Editing a minibinder against a putative dNMP kinase

The target was a putative dNMP kinase, or possibly one domain of it: MSKIIAFTGLRGHGKDTAARALVRDYGYVQVNFADPLRKVCNLVYGVTFDEMLDPVLKEKALDRWPYKSPRELLQQIGTDMFRAYIDDTWVQAWKNEVTAILEGRKVNGFGGVREAAGVVCSDCRFLNEAAMIASLGGTLIKIEDPRKRAKLKLDERSLHQSEVEIDQLQVNWTITNDRGIRDLELAATCFADA

The starting design was an 86-residue minibinder: MDILKSNDPAESLEQEIKILESLSRKIRKALKEAEEDPEEEGAGEKIEEYKEELERVQKAINIVRGGIDDPAAFDETVRNAIEALR

Predicted starting complex, target first:
Amino acid sequence: MSKIIAFTGLRGHGKDTAARALVRDYGYVQVNFADPLRKVCNLVYGVTFDEMLDPVLKEKALDRWPYKSPRELLQQIGTDMFRAYIDDTWVQAWKNEVTAILEGRKVNGFGGVREAAGVVCSDCRFLNEAAMIASLGGTLIKIEDPRKRAKLKLDERSLHQSEVEIDQLQVNWTITNDRGIRDLELAATCFADA
Amino acid sequence: MDILKSNDPAESLEQEIKILESLSRKIRKALKEAEEDPEEEGAGEKIEEYKEELERVQKAINIVRGGIDDPAAFDETVRNAIEALR
């Protein structure tokens, strides 16, 4: 049974579906590397979590101060300010949150401390994030939809640097997401009850 | 094509078996549920898919168990498979 389970892979390959199954059925608490940054942007600029997570709202400039899109705020605050000053800021913030949860000192939310079965992360993208997961004894799992991978290869000019970086990560396991949601959930939850 | 593949060889053979056994149990449960409602659309195809996946998972478990019981023979089997691909 892994106390820390992390999924990596390209957008739309099934990472969030896998993570939700662990939260829903196994009592895992989800903590993503971007969550501390979202909390900072919410506190300082009043941008809502819905605005930062919705794929349409995230791209639109706010109709109120500071008149920037949530994506621009997350990029400028996260990369141009915090990581420019201390490169591993968000990785260390993530570590602090995960260890507090696993040690029973806090659970993300409005209630008191509750015992979590483990922590799940669905947004691992960078080498230092993968290294942090490994240092805590976590399991890193790549989710790949081969049909979406094949389409990306045919459209070679659309490759992004983040796609190259994810392929360079050293993962413990790979789930092939080509059978349906039920089968993806079966494979993803093996790590919680082994 | 396997639904779940280990990328962390040899040093985690016991952990690999635990994960594969968990997958086997989950697929057996899903297979039993599909067999209890054979009239549902697509049930026959899912039953066949799960039976094939269970066979693949059991073969993988057996190979890994052989490596725990006889690491030298396991290493030779892997080398021979690589040679056969040349």

The site lay near the target's C-terminus, along a strand running from Trp173 to Thr176 and a helix carrying Asp183, Ala187, Cys190 and Phe191. The binder paired a short strand with the target's strand and set two helices alongside. All structures and binding effects here were predictions from computer models, not measurements. Each design was made from the best so far, the baseline, and compared with it; edits were kept only when they gave a new baseline.

We began with K46L, which was predicted to bind much more weakly. Lys46, on the binder's second helix, had formed a salt bridge with the target's Asp183. Leucine cannot pair with a carboxylate, a likely cost, and the variant had no dependable placement on the target.

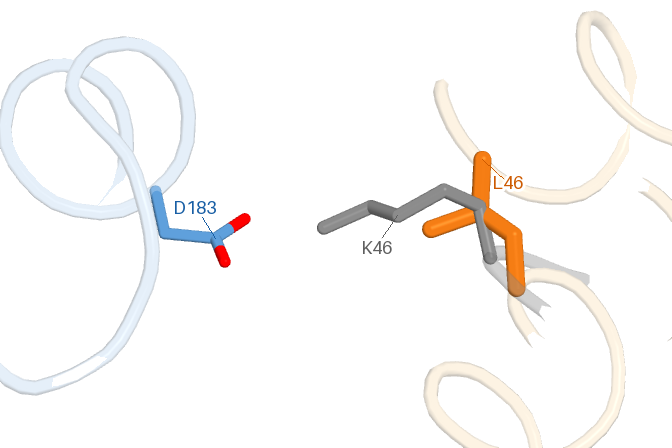
K46L beside the target's Asp183, with the old side chain gray, the new one orange and target residues blue. Dashes in these pictures mark polar contacts in a single prediction; the discussion ignores those that don't recur across predictions.

With L23M, predicted binding was far weaker. Leu23, on the binder's first helix, had rested against the target's Cys190. Methionine is also hydrophobic, but its flexible chain may have held that spot less well; the pose was too uncertain to tell.

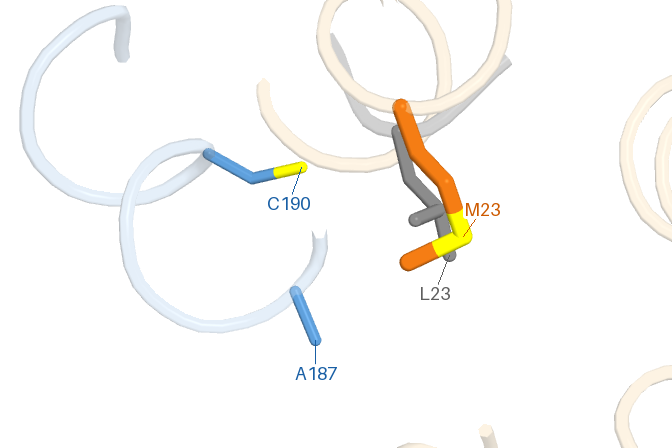
L23M with the target's Ala187 and Cys190.

I3A was predicted to bind much more weakly. Ile3, in the binder's strand, had made a backbone hydrogen bond with the target's Thr176 and packed against Arg179, Asp183 and Ala187. No reliable complex emerged. Alanine can still make backbone bonds, so lost bulk and a lower preference for strands were the likelier causes.

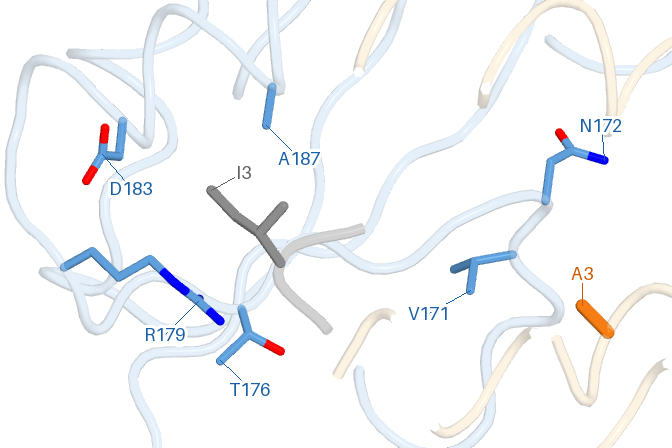
I3A, overlaid on the earlier pose, near the target's Thr176, Arg179, Asp183 and Ala187.

Next came L23A, expected to bind far more weakly. A methyl group probably could not cover the target's Cys190 as leucine had, and the binder's position became uncertain.

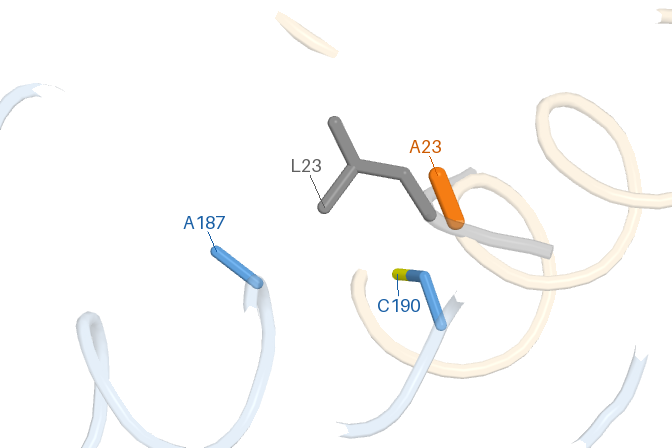
L23A with the target's Ala187 and Cys190.

D8S was predicted to bind more tightly and became the baseline. Asp8, in a binder loop, had only grazed the target's Asn172, and Ser8 made no lasting contact. Removing a charge may have suited the loop, but the contacts did not explain the gain.

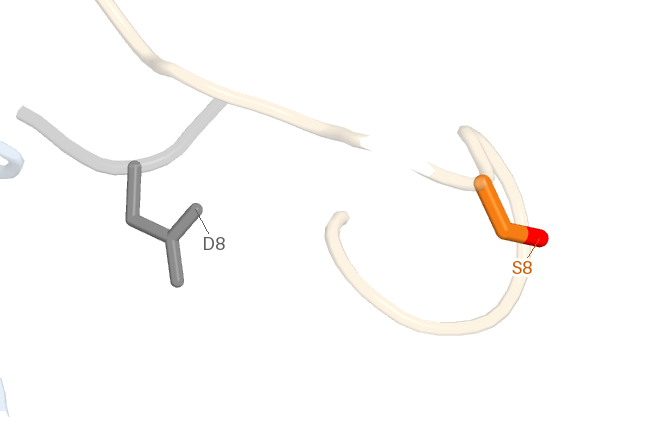
D8S, with no target residue close enough to draw.

For Y50N, the prediction was much weaker binding. Tyr50, on the binder's second helix, had both leaned on the target's Asp183 and hydrogen-bonded to it. Asparagine can donate a hydrogen bond but probably lacked the reach, and no clear binding arrangement was found.

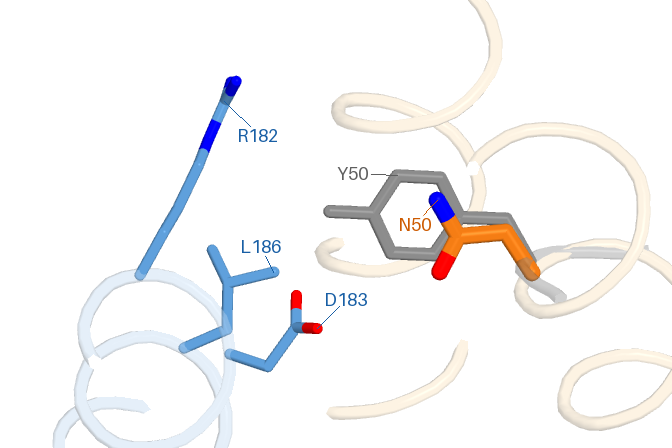
Y50N, overlaid on the earlier pose, near the target's Arg182, Asp183 and Leu186.

K18H+S22R+L23V, all in the first helix, was predicted to bind far more weakly. Lys18 had just brushed the target's Ala194, and Leu23 had touched Cys190. Ser22 had sat against both, hydrogen-bonding to Asp193 and the Cys190 backbone. Arginine may have crowded that close fit, but with simultaneous edits and an unresolved pose, none could be singled out.

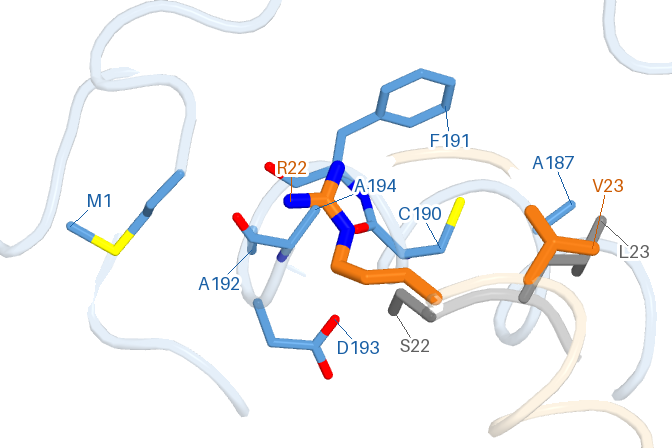
S22R and L23V, overlaid on the earlier pose, near the target's Ala187, Cys190, Asp193 and Ala194.

K5G gave much weaker predicted binding. In the baseline, Lys5 made only glancing contact with the target's Asn172, too little to explain why the variant had no settled position. Glycine's flexibility may have loosened the binder's short strand.

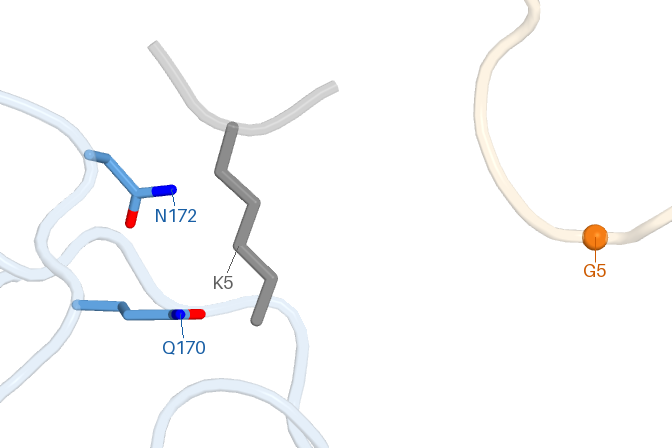
K5G, overlaid on the earlier pose, near the target's Gln170 and Asn172.

The combination L23F+A30R+Y50F was expected to bind much more weakly. Phe23 kept the contact with the target's Cys190 and added Ala187. Arg30, replacing an alanine on the fringe of the site, lay against Leu186 and formed a salt bridge with Asp183, but came close to the like-charged Arg182. Phe50, lacking a hydroxyl, lost the hydrogen bond to Asp183. The binder's Lys46 also lost its salt bridge there, and Ser22 left Ala194. Disruption around Asp183 plausibly outweighed the new packing, though the edits' effects could not be separated.

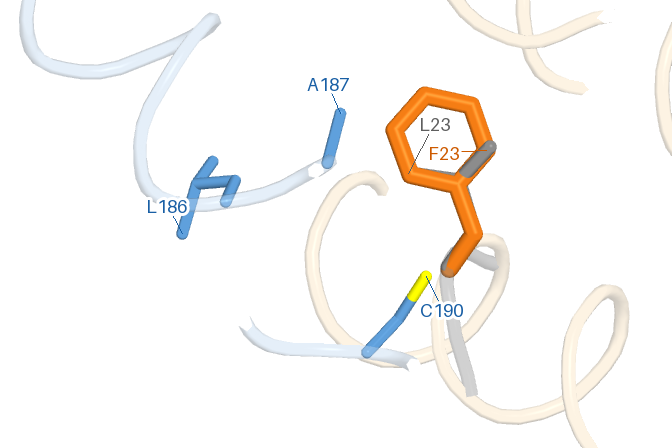
L23F with the target's Leu186, Ala187 and Cys190.

Q15W was predicted to bind far more weakly. The binder's Gln15, in the first helix, had skimmed the target's terminal residues, Met1 and Ala194. A bulky indole may not have fitted there, but no trustworthy pose was available to show it.

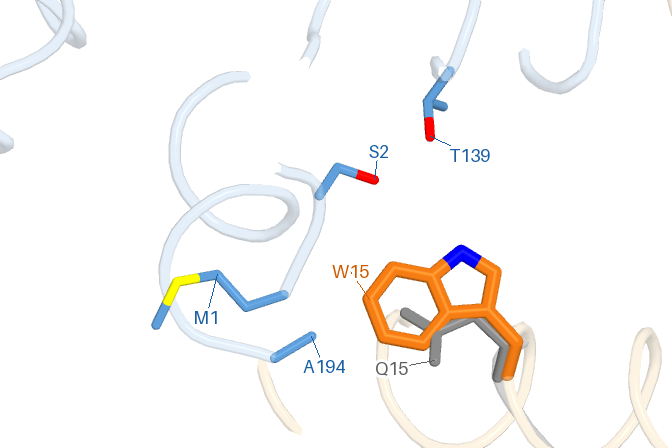
Q15W with the target's Met1, Ser2, Thr139 and Ala194.

With K5I+Q15T+L20P, computed binding was much weaker. Ile5 gained packing on the target's Trp173, while Thr15 made no regular contact. Pro20 scarcely reached Trp173, which Leu20 had pressed against, and the binder's Leu4 lost that ring too. Proline disrupts helices, making it a suspect, but it was not tested alone.

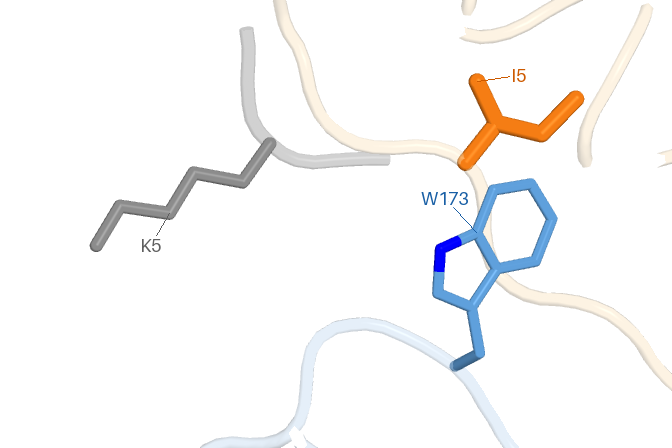
K5I beside the target's Trp173.

L23Y was predicted to bind more tightly, and it joined D8S in the baseline. Where leucine had packed only on the target's Cys190, tyrosine also covered Leu186 and Ala187. Its broad ring apparently suited this helix face better than the aliphatic side chains did. Phenylalanine had appeared only alongside other edits, so the hydroxyl's value remained unknown.

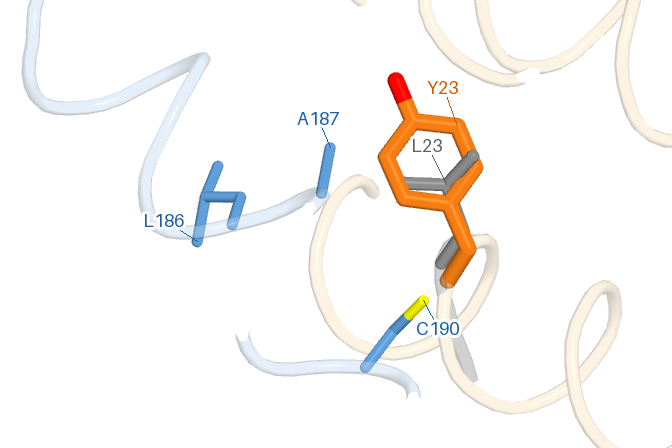
L23Y with the target's Leu186, Ala187 and Cys190.

I19L was expected to bind far more weakly. Ile19, on the binder's first helix, had nestled against the target's Trp173 and Phe191. Leucine is the same size but branches farther from the backbone, and it yielded no convincing complex, suggesting that these rings demanded a particular shape.

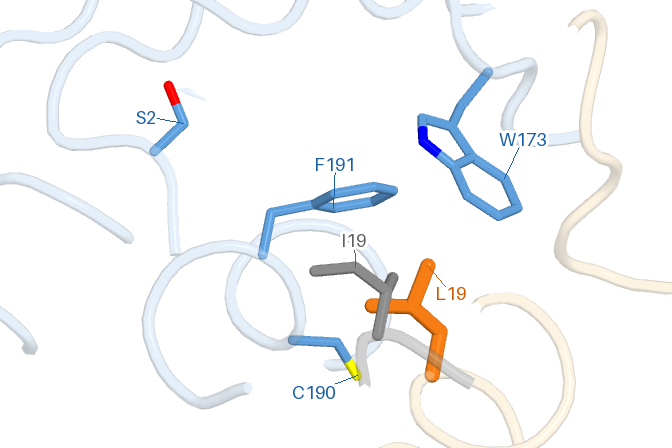
I19L with the target's Trp173, Cys190 and Phe191.

A10S left predicted binding about the same and was not kept. Ala10, in the binder's loop, had made no steady contact; Ser10 hydrogen-bonded to the target's Asn172, and the binder's Lys26 gained packing on Asp193. Perhaps the new hydrogen bond merely replaced bonds to water.

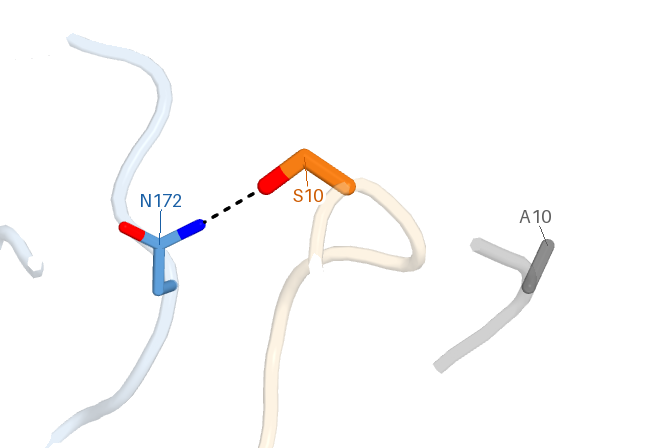
A10S beside the target's Asn172.

For K46E, much weaker binding was predicted. The salt bridge with the target's Asp183 disappeared, and glutamate only brushed Arg182. Together with the leucine result, this suggested that position 46 needed a positive charge.

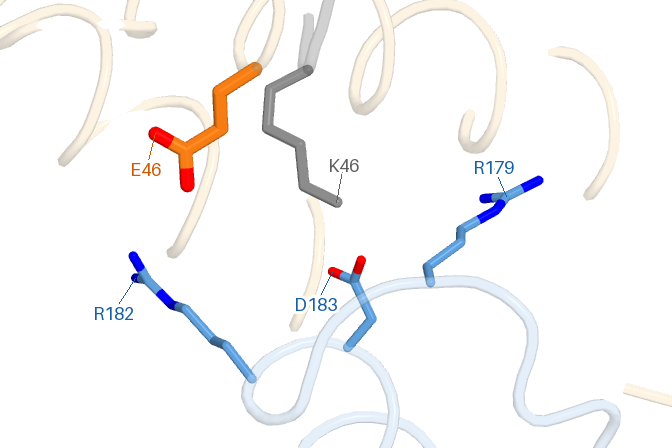
K46E with the target's Arg179, Arg182 and Asp183.

K26S was predicted to bind more weakly. The binder's Lys26, on the first helix, had stretched across the target's Leu186, Thr189 and Cys190, hydrogen-bonding to Tyr26 and pairing with Asp193. Serine retained just a light touch on Leu186, so both length and charge had probably been useful.

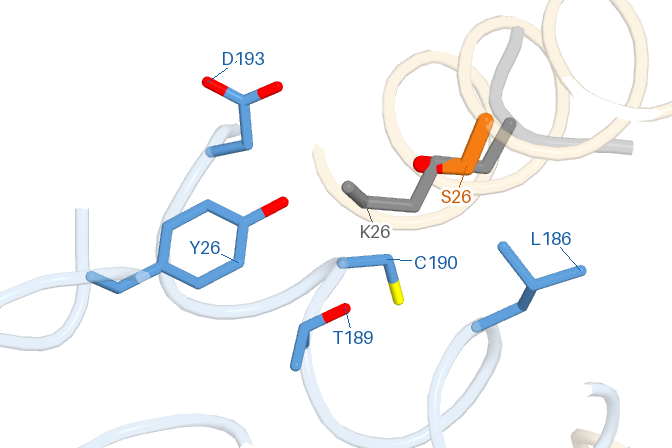
K26S with the target's Tyr26, Leu186, Thr189, Cys190 and Asp193.

D2S+K5P+E11Q was predicted to bind much more tightly and became the baseline. Ser2 made a backbone hydrogen bond with the target's Thr176, which Asp2 had only grazed. Pro5 lay against Trp173, whereas Lys5 had brushed Asn172. Gln11, unlike Glu11, engaged the target, packing on Asn172 and bonding to its backbone. The binder's Ser6 also gained a backbone bond and packing with Asn172, and Ile3 picked up Ala187, although Tyr23 let go of Leu186. The edits seemed to seat the strand and loop better, but the credit belonged to the set.

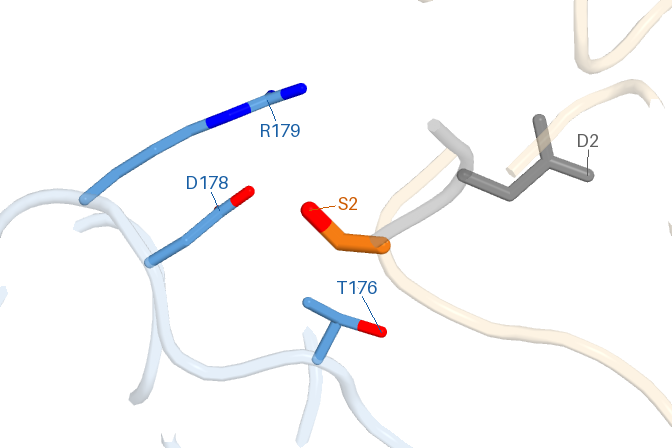
D2S with the target's Thr176, Asp178 and Arg179.

The best design overall thus carried D2S+K5P+D8S+E11Q+L23Y. It had a confidently modelled interface and was predicted to bind far more tightly than the start.

Its sequence was: MSILPSNSPAQSLEQEIKILESYSRKIRKALKEAEEDPEEEGAGEKIEEYKEELERVQKAINIVRGGIDDPAAFDETVRNAIEALR

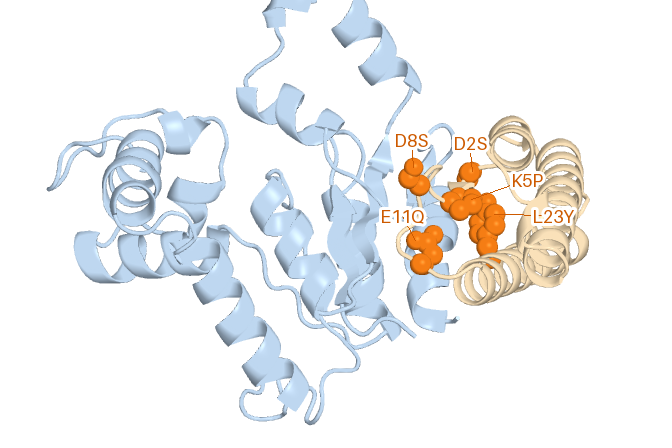
The final complex, with the target pale blue, the binder pale orange and side chains that differ from the start as orange spheres.

So what did this target want? Along its strand, the predictions favored backbone pairing, a substantial hydrophobic side chain at binder position 3, and the combination of Ser2, Pro5 and Gln11, with serine at 8. The target's Trp173 and Phe191 suited isoleucine at 19, with Leu20 beside it. Its helix suited tyrosine at 23 and a long, positive lysine at 26, with a small serine retained at 22. Asp183 was best served by Lys46 and the hydrogen-bonding Tyr50.

The predictions argued against glycine at 5, tryptophan at 15, leucine at 19, methionine or alanine at 23, shortening the side chains at 3, 26 or 50, and removing the positive charge at 46. Arginine at 22 or 30 and proline at 20 were suspect, though seen only in combinations.